Mutating a helical minibinder against phosphoribosyl-AMP cyclohydrolase

The surface that this binder covers on phosphoribosyl-AMP cyclohydrolase is a patch of largely hydrophobic strands, bordered by loops rich in serine, glycine and charged residues. The binder is a 64-residue miniprotein that lays two helices across it. All structures and binding effects described here are computed, and none has been measured.

Target sequence: MISVDFSKGLVPTIILDDQNGDVLMLAYMNEESYQKTLETGYTWFFSRSRNELWNKGATSGHTQKVKQIWTDCDNDTLLIRVTQIGPACHTGKKSCFFNLIKEDF

Starting binder sequence: MKELLKKILEMQKKRLERLKAYVEEQEKKDPNSEETKRLKAYYQEDKDNIEDAEIDLEEYMARQ

Predicted starting complex, target first:
Amino acid sequence: MISVDFSKGLVPTIILDDQNGDVLMLAYMNEESYQKTLETGYTWFFSRSRNELWNKGATSGHTQKVKQIWTDCDNDTLLIRVTQIGPACHTGKKSCFFNLIKEDF
Amino acid sequence: MKELLKKILEMQKKRLERLKAYVEEQEKKDPNSEETKRLKAYYQEDKDNIEDAEIDLEEYMARQ
């Protein structure tokens, strides 16, 4: 079983938009925020300056719903594909597509 | 990996600059509205994350 290595410090976490492949952000996780991400299905990070967990978009509504989680060959970085969810006015007419008919052949 | 993480952080900084300009424009229109307060808080959240991410990137690279 592949596991993420938090023993050396915070793990860089790259967030991709699952719909278009854009890189959305870089943030960092500790083991607790990683477990919270797995449990909730939304991204949680660790804030060094506040010494606390942080749920992206909890205040604004622009949350990041997890689709896939990947780690690198050293298990010390994360790549997470998300669907970004937010108030209609921020996303315009964009919405999460949950009814994908077919992709990749 | 080092170069990719640096590029992503630079992209985030550029997006933060554009968000700052948008917040300043909204503040000129209506400096005391709840909308302006929320937009300032949204900006501060991103700014705080970017500041943390710079330090965290240095630590990650130092332990490689």

At the start, helix 1 of the binder sets Leu5 and Ile8 against the target's Ile14 and Leu26. Helix 2 presents acidic side chains to the target's Arg48, Arg50 and Lys56. Each trial mutates the reference, meaning the best design so far, and is judged against it. The starting design is the first reference.

1. With L5W, the modelled interaction gets much weaker. Leu5, on binder helix 1, nestles among the target's Pro12, Ile14 and Leu26. Tryptophan keeps Ile14 and Leu26 but trades Pro12 for Thr77. Along the same helix, Leu9 gains a contact while Met1 and Met11 lose theirs. The large ring probably disturbs how the helix sits, a reminder that a hydrophobic patch selects for shape as well as greasiness.

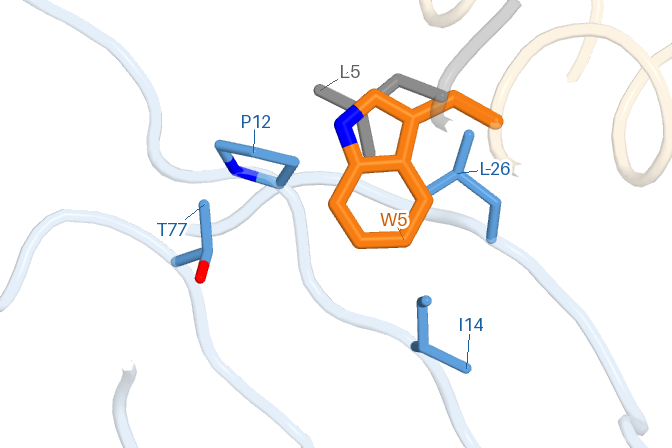
L5W, with the old side chain in gray, the new one in orange, and the target's Pro12, Ile14, Leu26 and Thr77 in blue. Each close-up shows one of several predicted models, with close polar atoms joined by dashes; only those that persist from model to model count as bonds in the text.

2. Q12P is predicted to impair binding severely. Gln12, on binder helix 1, lies against the target's Met25 and Leu26 and hydrogen bonds to the Leu26 backbone. The proline variant cannot be placed reliably on the target. Proline lacks the backbone NH that a helix needs, so a distorted helix is a likely cause.

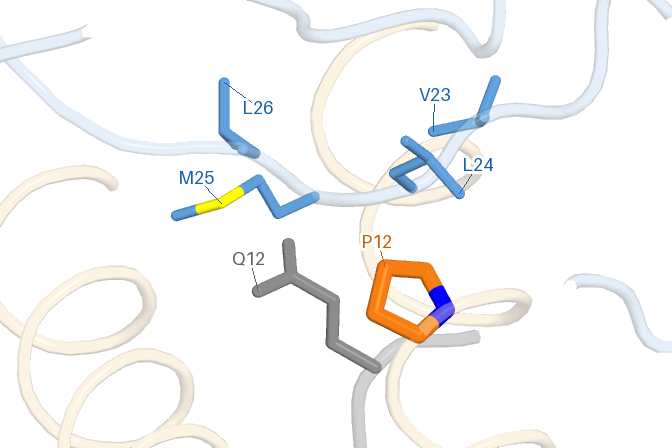
Q12P beside the target's Val23, Leu24, Met25 and Leu26.

3. L4R/D52Y makes the design much less likely to bind, by the model. In the reference, binder Leu4 touches the target's Ile14, and Asp52 on helix 2 hydrogen bonds to the target's Ser47 and Ser49. No dependable arrangement emerges for the variant. Either a charge beside the hydrophobic patch or a bulky ring against the serines could be responsible.

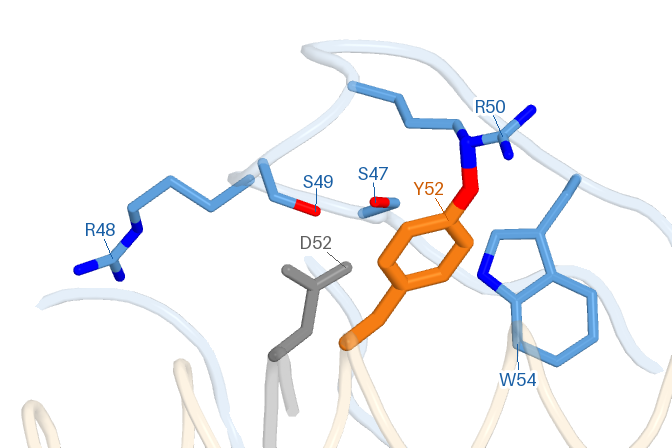
D52Y with the target's Ser47, Arg48, Ser49, Arg50 and Trp54.

4. L5A/D52P greatly weakens the modelled interaction. The binder's position becomes uncertain, so only the old contacts offer clues. Alanine removes most of the side chain that met the target's Pro12, Ile14 and Leu26, while proline removes the carboxylate that bonded to its serines and may bend helix 2. The trial cannot divide the blame between them.

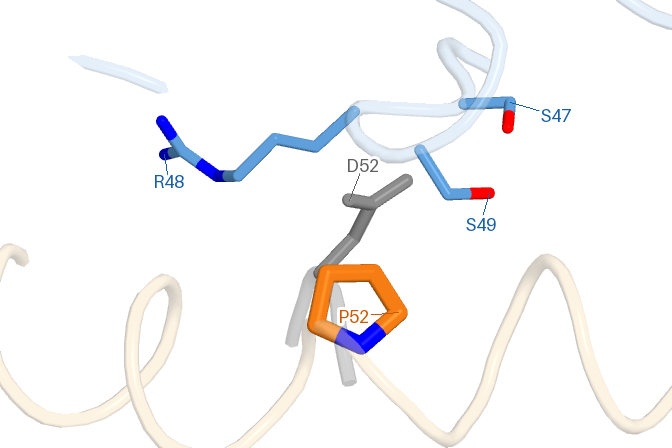
D52P next to the target's Ser47, Arg48 and Ser49.

5. For Q12W, the prediction is a large loss of binding. Tryptophan still meets the target's Met25 and Leu26, though without glutamine's hydrogen bond. On binder helix 2, Tyr42 and Ala53 lose their contacts with the target's Ser60 and Tyr28, and Asn49 loses its bond to the target's Leu26 backbone. Such scattered losses suggest that the ring is too bulky to let both helices settle.

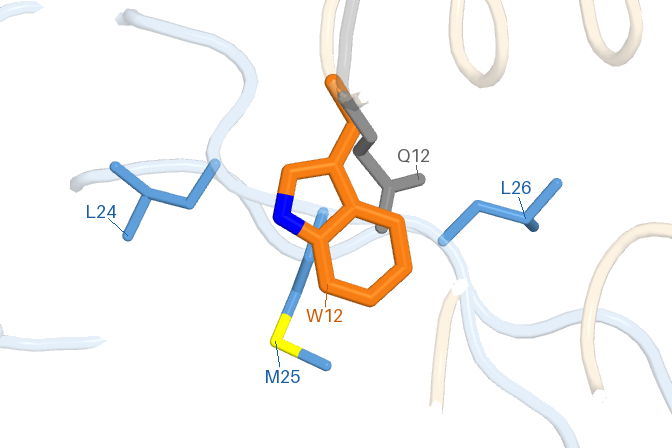
Q12W alongside the target's Leu24, Met25 and Leu26.

6. With Y60W, the modelled interaction gets stronger. Tyr60, near the end of binder helix 2, touches the target's Pro12 and Asp76 and hydrogen bonds to the latter. Tryptophan keeps only Pro12, while binder Glu45 gains close contact with the target's Lys56. Aromatic rings pair well with proline, and the broader indole may cover it well enough to outweigh the lost bond. This design becomes the reference.

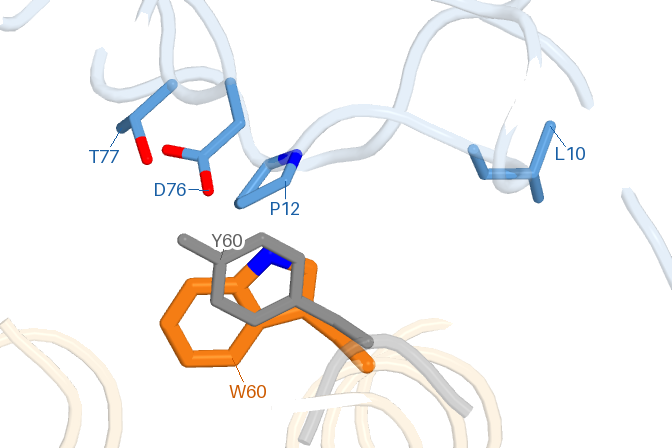
Y60W among the target's Leu10, Pro12, Asp76 and Thr77.

7. L4M/A53L leaves predicted binding about the same. Binder Met4 rests on the target's Ile14, which leucine only grazes in the reference, and binder Leu53 adds the target's Leu26 and Ala27 to alanine's contact with Tyr28. Meanwhile, binder Glu45 loses its packing against the target's Trp54 and Lys56. Gains and losses may cancel, and neither mutation is kept.

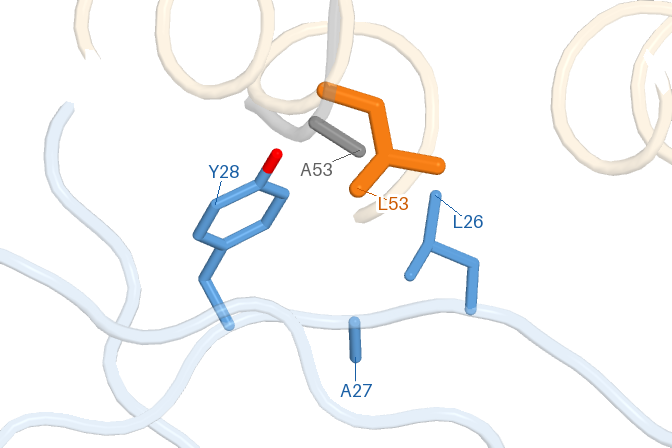
A53L with the target's Leu26, Ala27 and Tyr28.

8. After I8Q/R38Y, the design is much less likely to bind, by the model. Ile8 on binder helix 1 spans the target's Ile14, Val23 and Leu26, whereas glutamine reaches only Val23. On helix 2, Tyr38 leans on the target's Ser60, which arginine merely brushed. A polar amide in the hydrophobic patch is the likelier culprit, although neither mutation is tested alone.

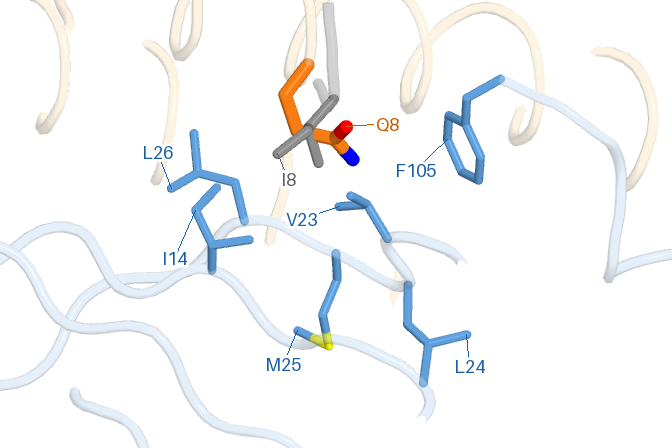
I8Q facing the target's Ile14 and Val23 through Leu26.

9. E3H/Y42L is predicted to improve binding. Binder position 3, on helix 1, makes no lasting contact with the target as either residue. On helix 2, Tyr42 touches the target's Ser60 and His62, and leucine retains only His62. Nearby, binder Glu45 gives up packing against the target's Trp54 and Lys56 and gains hydrogen bonds to the side chain and backbone of Ser60. The smaller leucine may give it room to reach that loop, though this trial alone cannot assign credit. Both mutations join Y60W in the new reference.

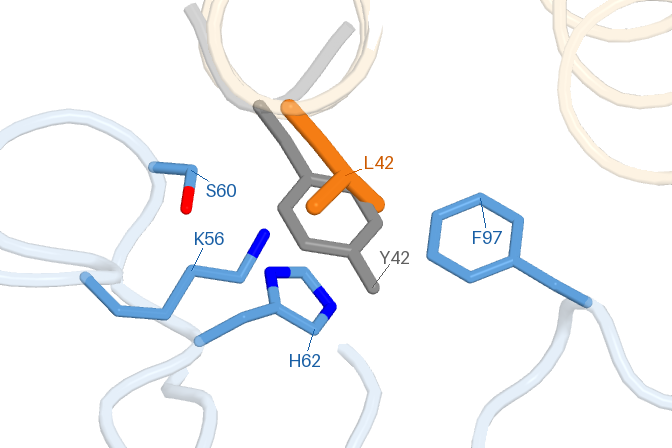
Y42L near the target's Lys56, Ser60, His62 and Phe97.

10. E45T makes the modelled interaction far weaker. Glu45 on binder helix 2 forms a salt bridge with the target's Lys56 and hydrogen bonds to Gly57 and Ser60. Threonine holds none of these, and the binder shifts, picking up the target's His90 and Phe98 while binder Ala41 leaves the target's Thr59 and Ser60. Glutamate's reach and charge appear to anchor the helix to this loop in a way that a short, neutral side chain cannot.

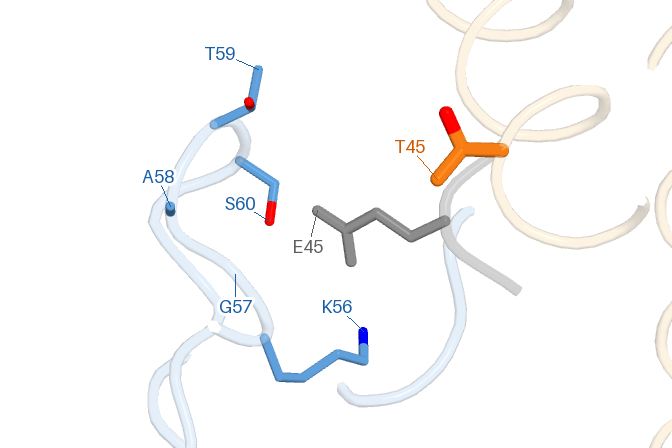
E45T beside the target loop running from Lys56 to Ser60.

11. R18Q/D56L sharply impairs predicted binding. Binder position 18 has no persistent target partner before or after. Asp56 on helix 2 lies against the target's Tyr28 and forms a salt bridge with Arg48. Leucine touches both, along with Leu10, but cannot pair with the charge, and binder Arg63 loses its packing against the target's Lys8 and Gly9. The missing salt bridge is a plausible cause, though R18Q may contribute.

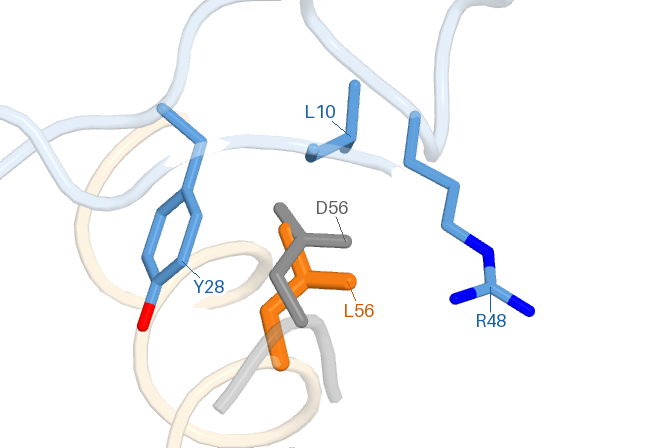
D56L with the target's Leu10, Tyr28 and Arg48.

12. With Y22E/D46E, the design is about as likely to bind as the reference, by the model. Binder Glu22 just skims the target's His90, where tyrosine had no regular contact. Binder Glu46 drops the salt bridge that aspartate made with the target's Lys56, and neighboring Glu45 swaps its bonds to the target's Ser60 for packing against Trp54 and Lys56. The bridge from position 46 therefore seems dispensable, at least in this pair. The reference stays.

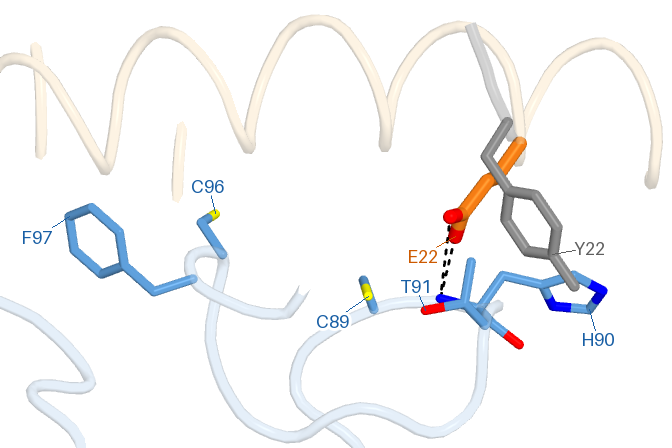
Y22E near the target's Cys89, His90, Thr91, Cys96 and Phe97.

13. A53S has no clear effect on the modelled interaction. Serine, on binder helix 2, sits against the target's Tyr28 just as alanine does, although binder Glu45 loses its bond to the target's Ser60 backbone. The hydroxyl is presumably small enough to fit but finds no bonding partner on the target. The mutation is not carried forward.

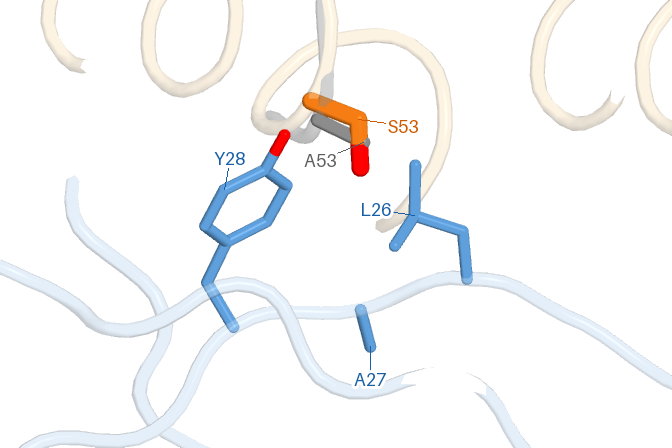
A53S alongside the target's Leu26, Ala27 and Tyr28.

14. Under Q12M, predicted binding is essentially unchanged. Methionine keeps glutamine's contacts with the target's Met25 and Leu26 without the backbone hydrogen bond, and binder Tyr22 comes to rest on the target's His90. Read alongside proline and tryptophan, this suggests that position 12 needs a flexible, helix-friendly side chain of moderate size more than it needs the bond. Gln12 remains in the reference.

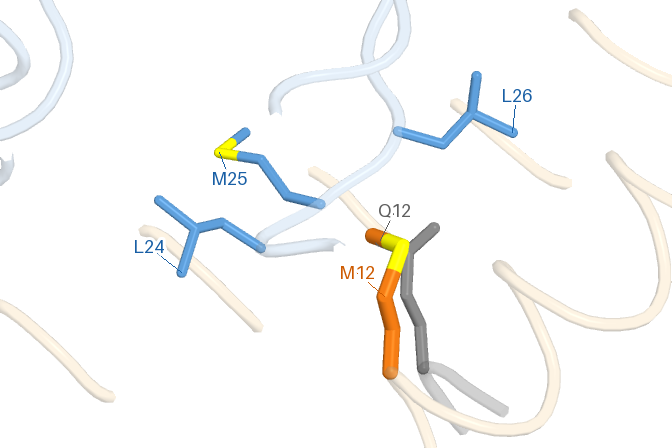
Q12M next to the target's Leu24, Met25 and Leu26.

15. With Q12M/L42Y, the modelled interaction gets weaker. Binder Met12 behaves as before, and the restored Tyr42 adds a hydrogen bond to the target's His62. However, binder Ala41 loses contact with the target's Ser60, and binder Glu45 and Arg15 lose bonds to the target backbone at Ser60 and Val23. Because Q12M alone is neutral, tyrosine is the probable cause, perhaps by crowding the loop. That also points to Y42L as the useful mutation in trial 9. The reference is retained.

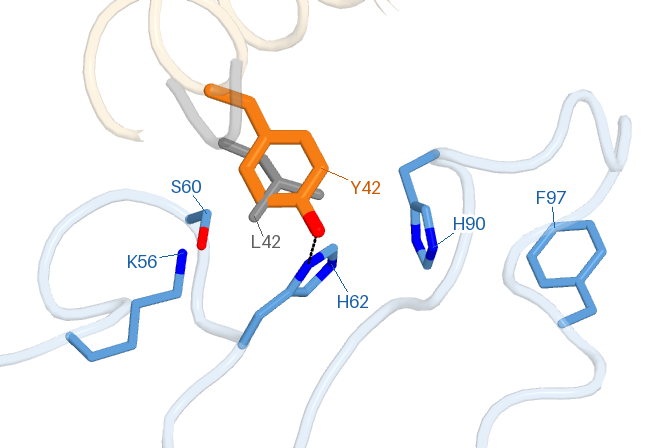
L42Y among the target's Lys56, Ser60, His62, His90 and Phe97.

16. E35Y is predicted to make little difference to binding. Neither glutamate nor tyrosine at this position on binder helix 2 engages the target consistently, which probably explains why exchanging a charge for a ring matters so little. The reference keeps Glu35.

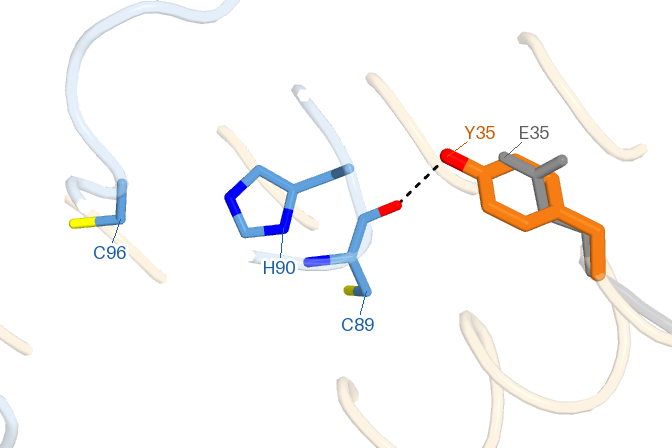
E35Y with the target's Cys89, His90 and Cys96.

17. M61V leaves the modelled interaction about as strong as before. Although it follows Trp60 on binder helix 2, position 61 makes no sustained target contact as methionine or valine. Successive helical residues point about 100 degrees apart, so the neighbor of an interface residue can easily miss the target. The mutation is set aside.

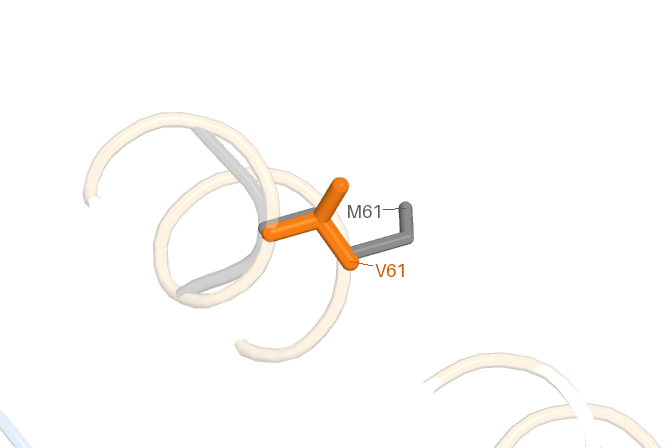
M61V on the binder, with no target residue close enough to be drawn.

The best design overall comes from trial 9 and carries E3H/Y42L/Y60W. It is predicted to bind far better than the starting design, and its interface is modelled with confidence.

Final binder sequence: MKHLLKKILEMQKKRLERLKAYVEEQEKKDPNSEETKRLKALYQEDKDNIEDAEIDLEEWMARQ

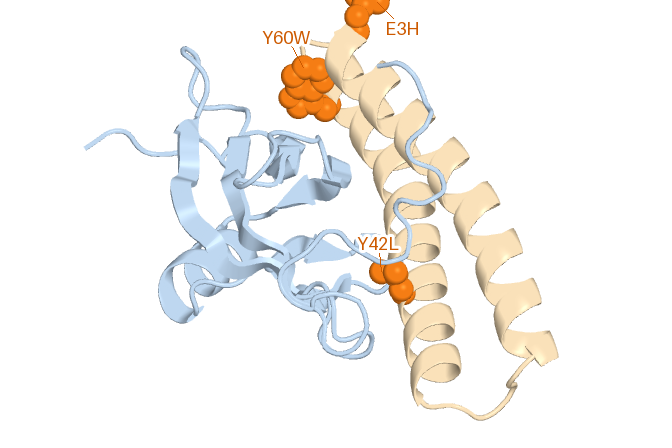
The whole final complex, with the target in pale blue, the binder in pale orange and the side chains changed by E3H/Y42L/Y60W as orange spheres.

On binder helix 1, the predictions favor medium-sized aliphatic side chains, Leu5 and Ile8, over the target's Pro12, Ile14, Val23 and Leu26, with glutamine or methionine at position 12. On helix 2, they favor Glu45 for the target loop from Lys56 to Ser60, leucine over tyrosine at position 42, and tryptophan at position 60 against the target's Pro12. They also support keeping binder Asp52 for the target's Ser47 and Ser49, and binder Asp56 for its Arg48, although the evidence for these aspartates and for Ile8 comes only from paired mutations. Binder position 53 is tolerant, and the mutations tried at 35 and 61 change little.

The predictions argue against tryptophan at binder positions 5 and 12, proline within the contacting helices, a polar residue in the middle of the hydrophobic patch, and neutral replacements for the acids at 45, 52 and 56. An extra contact or hydrogen bond does not by itself mean stronger predicted binding. In the model, this target prefers well-fitted hydrophobic side chains on its strands and acidic ones that reach the surrounding loops.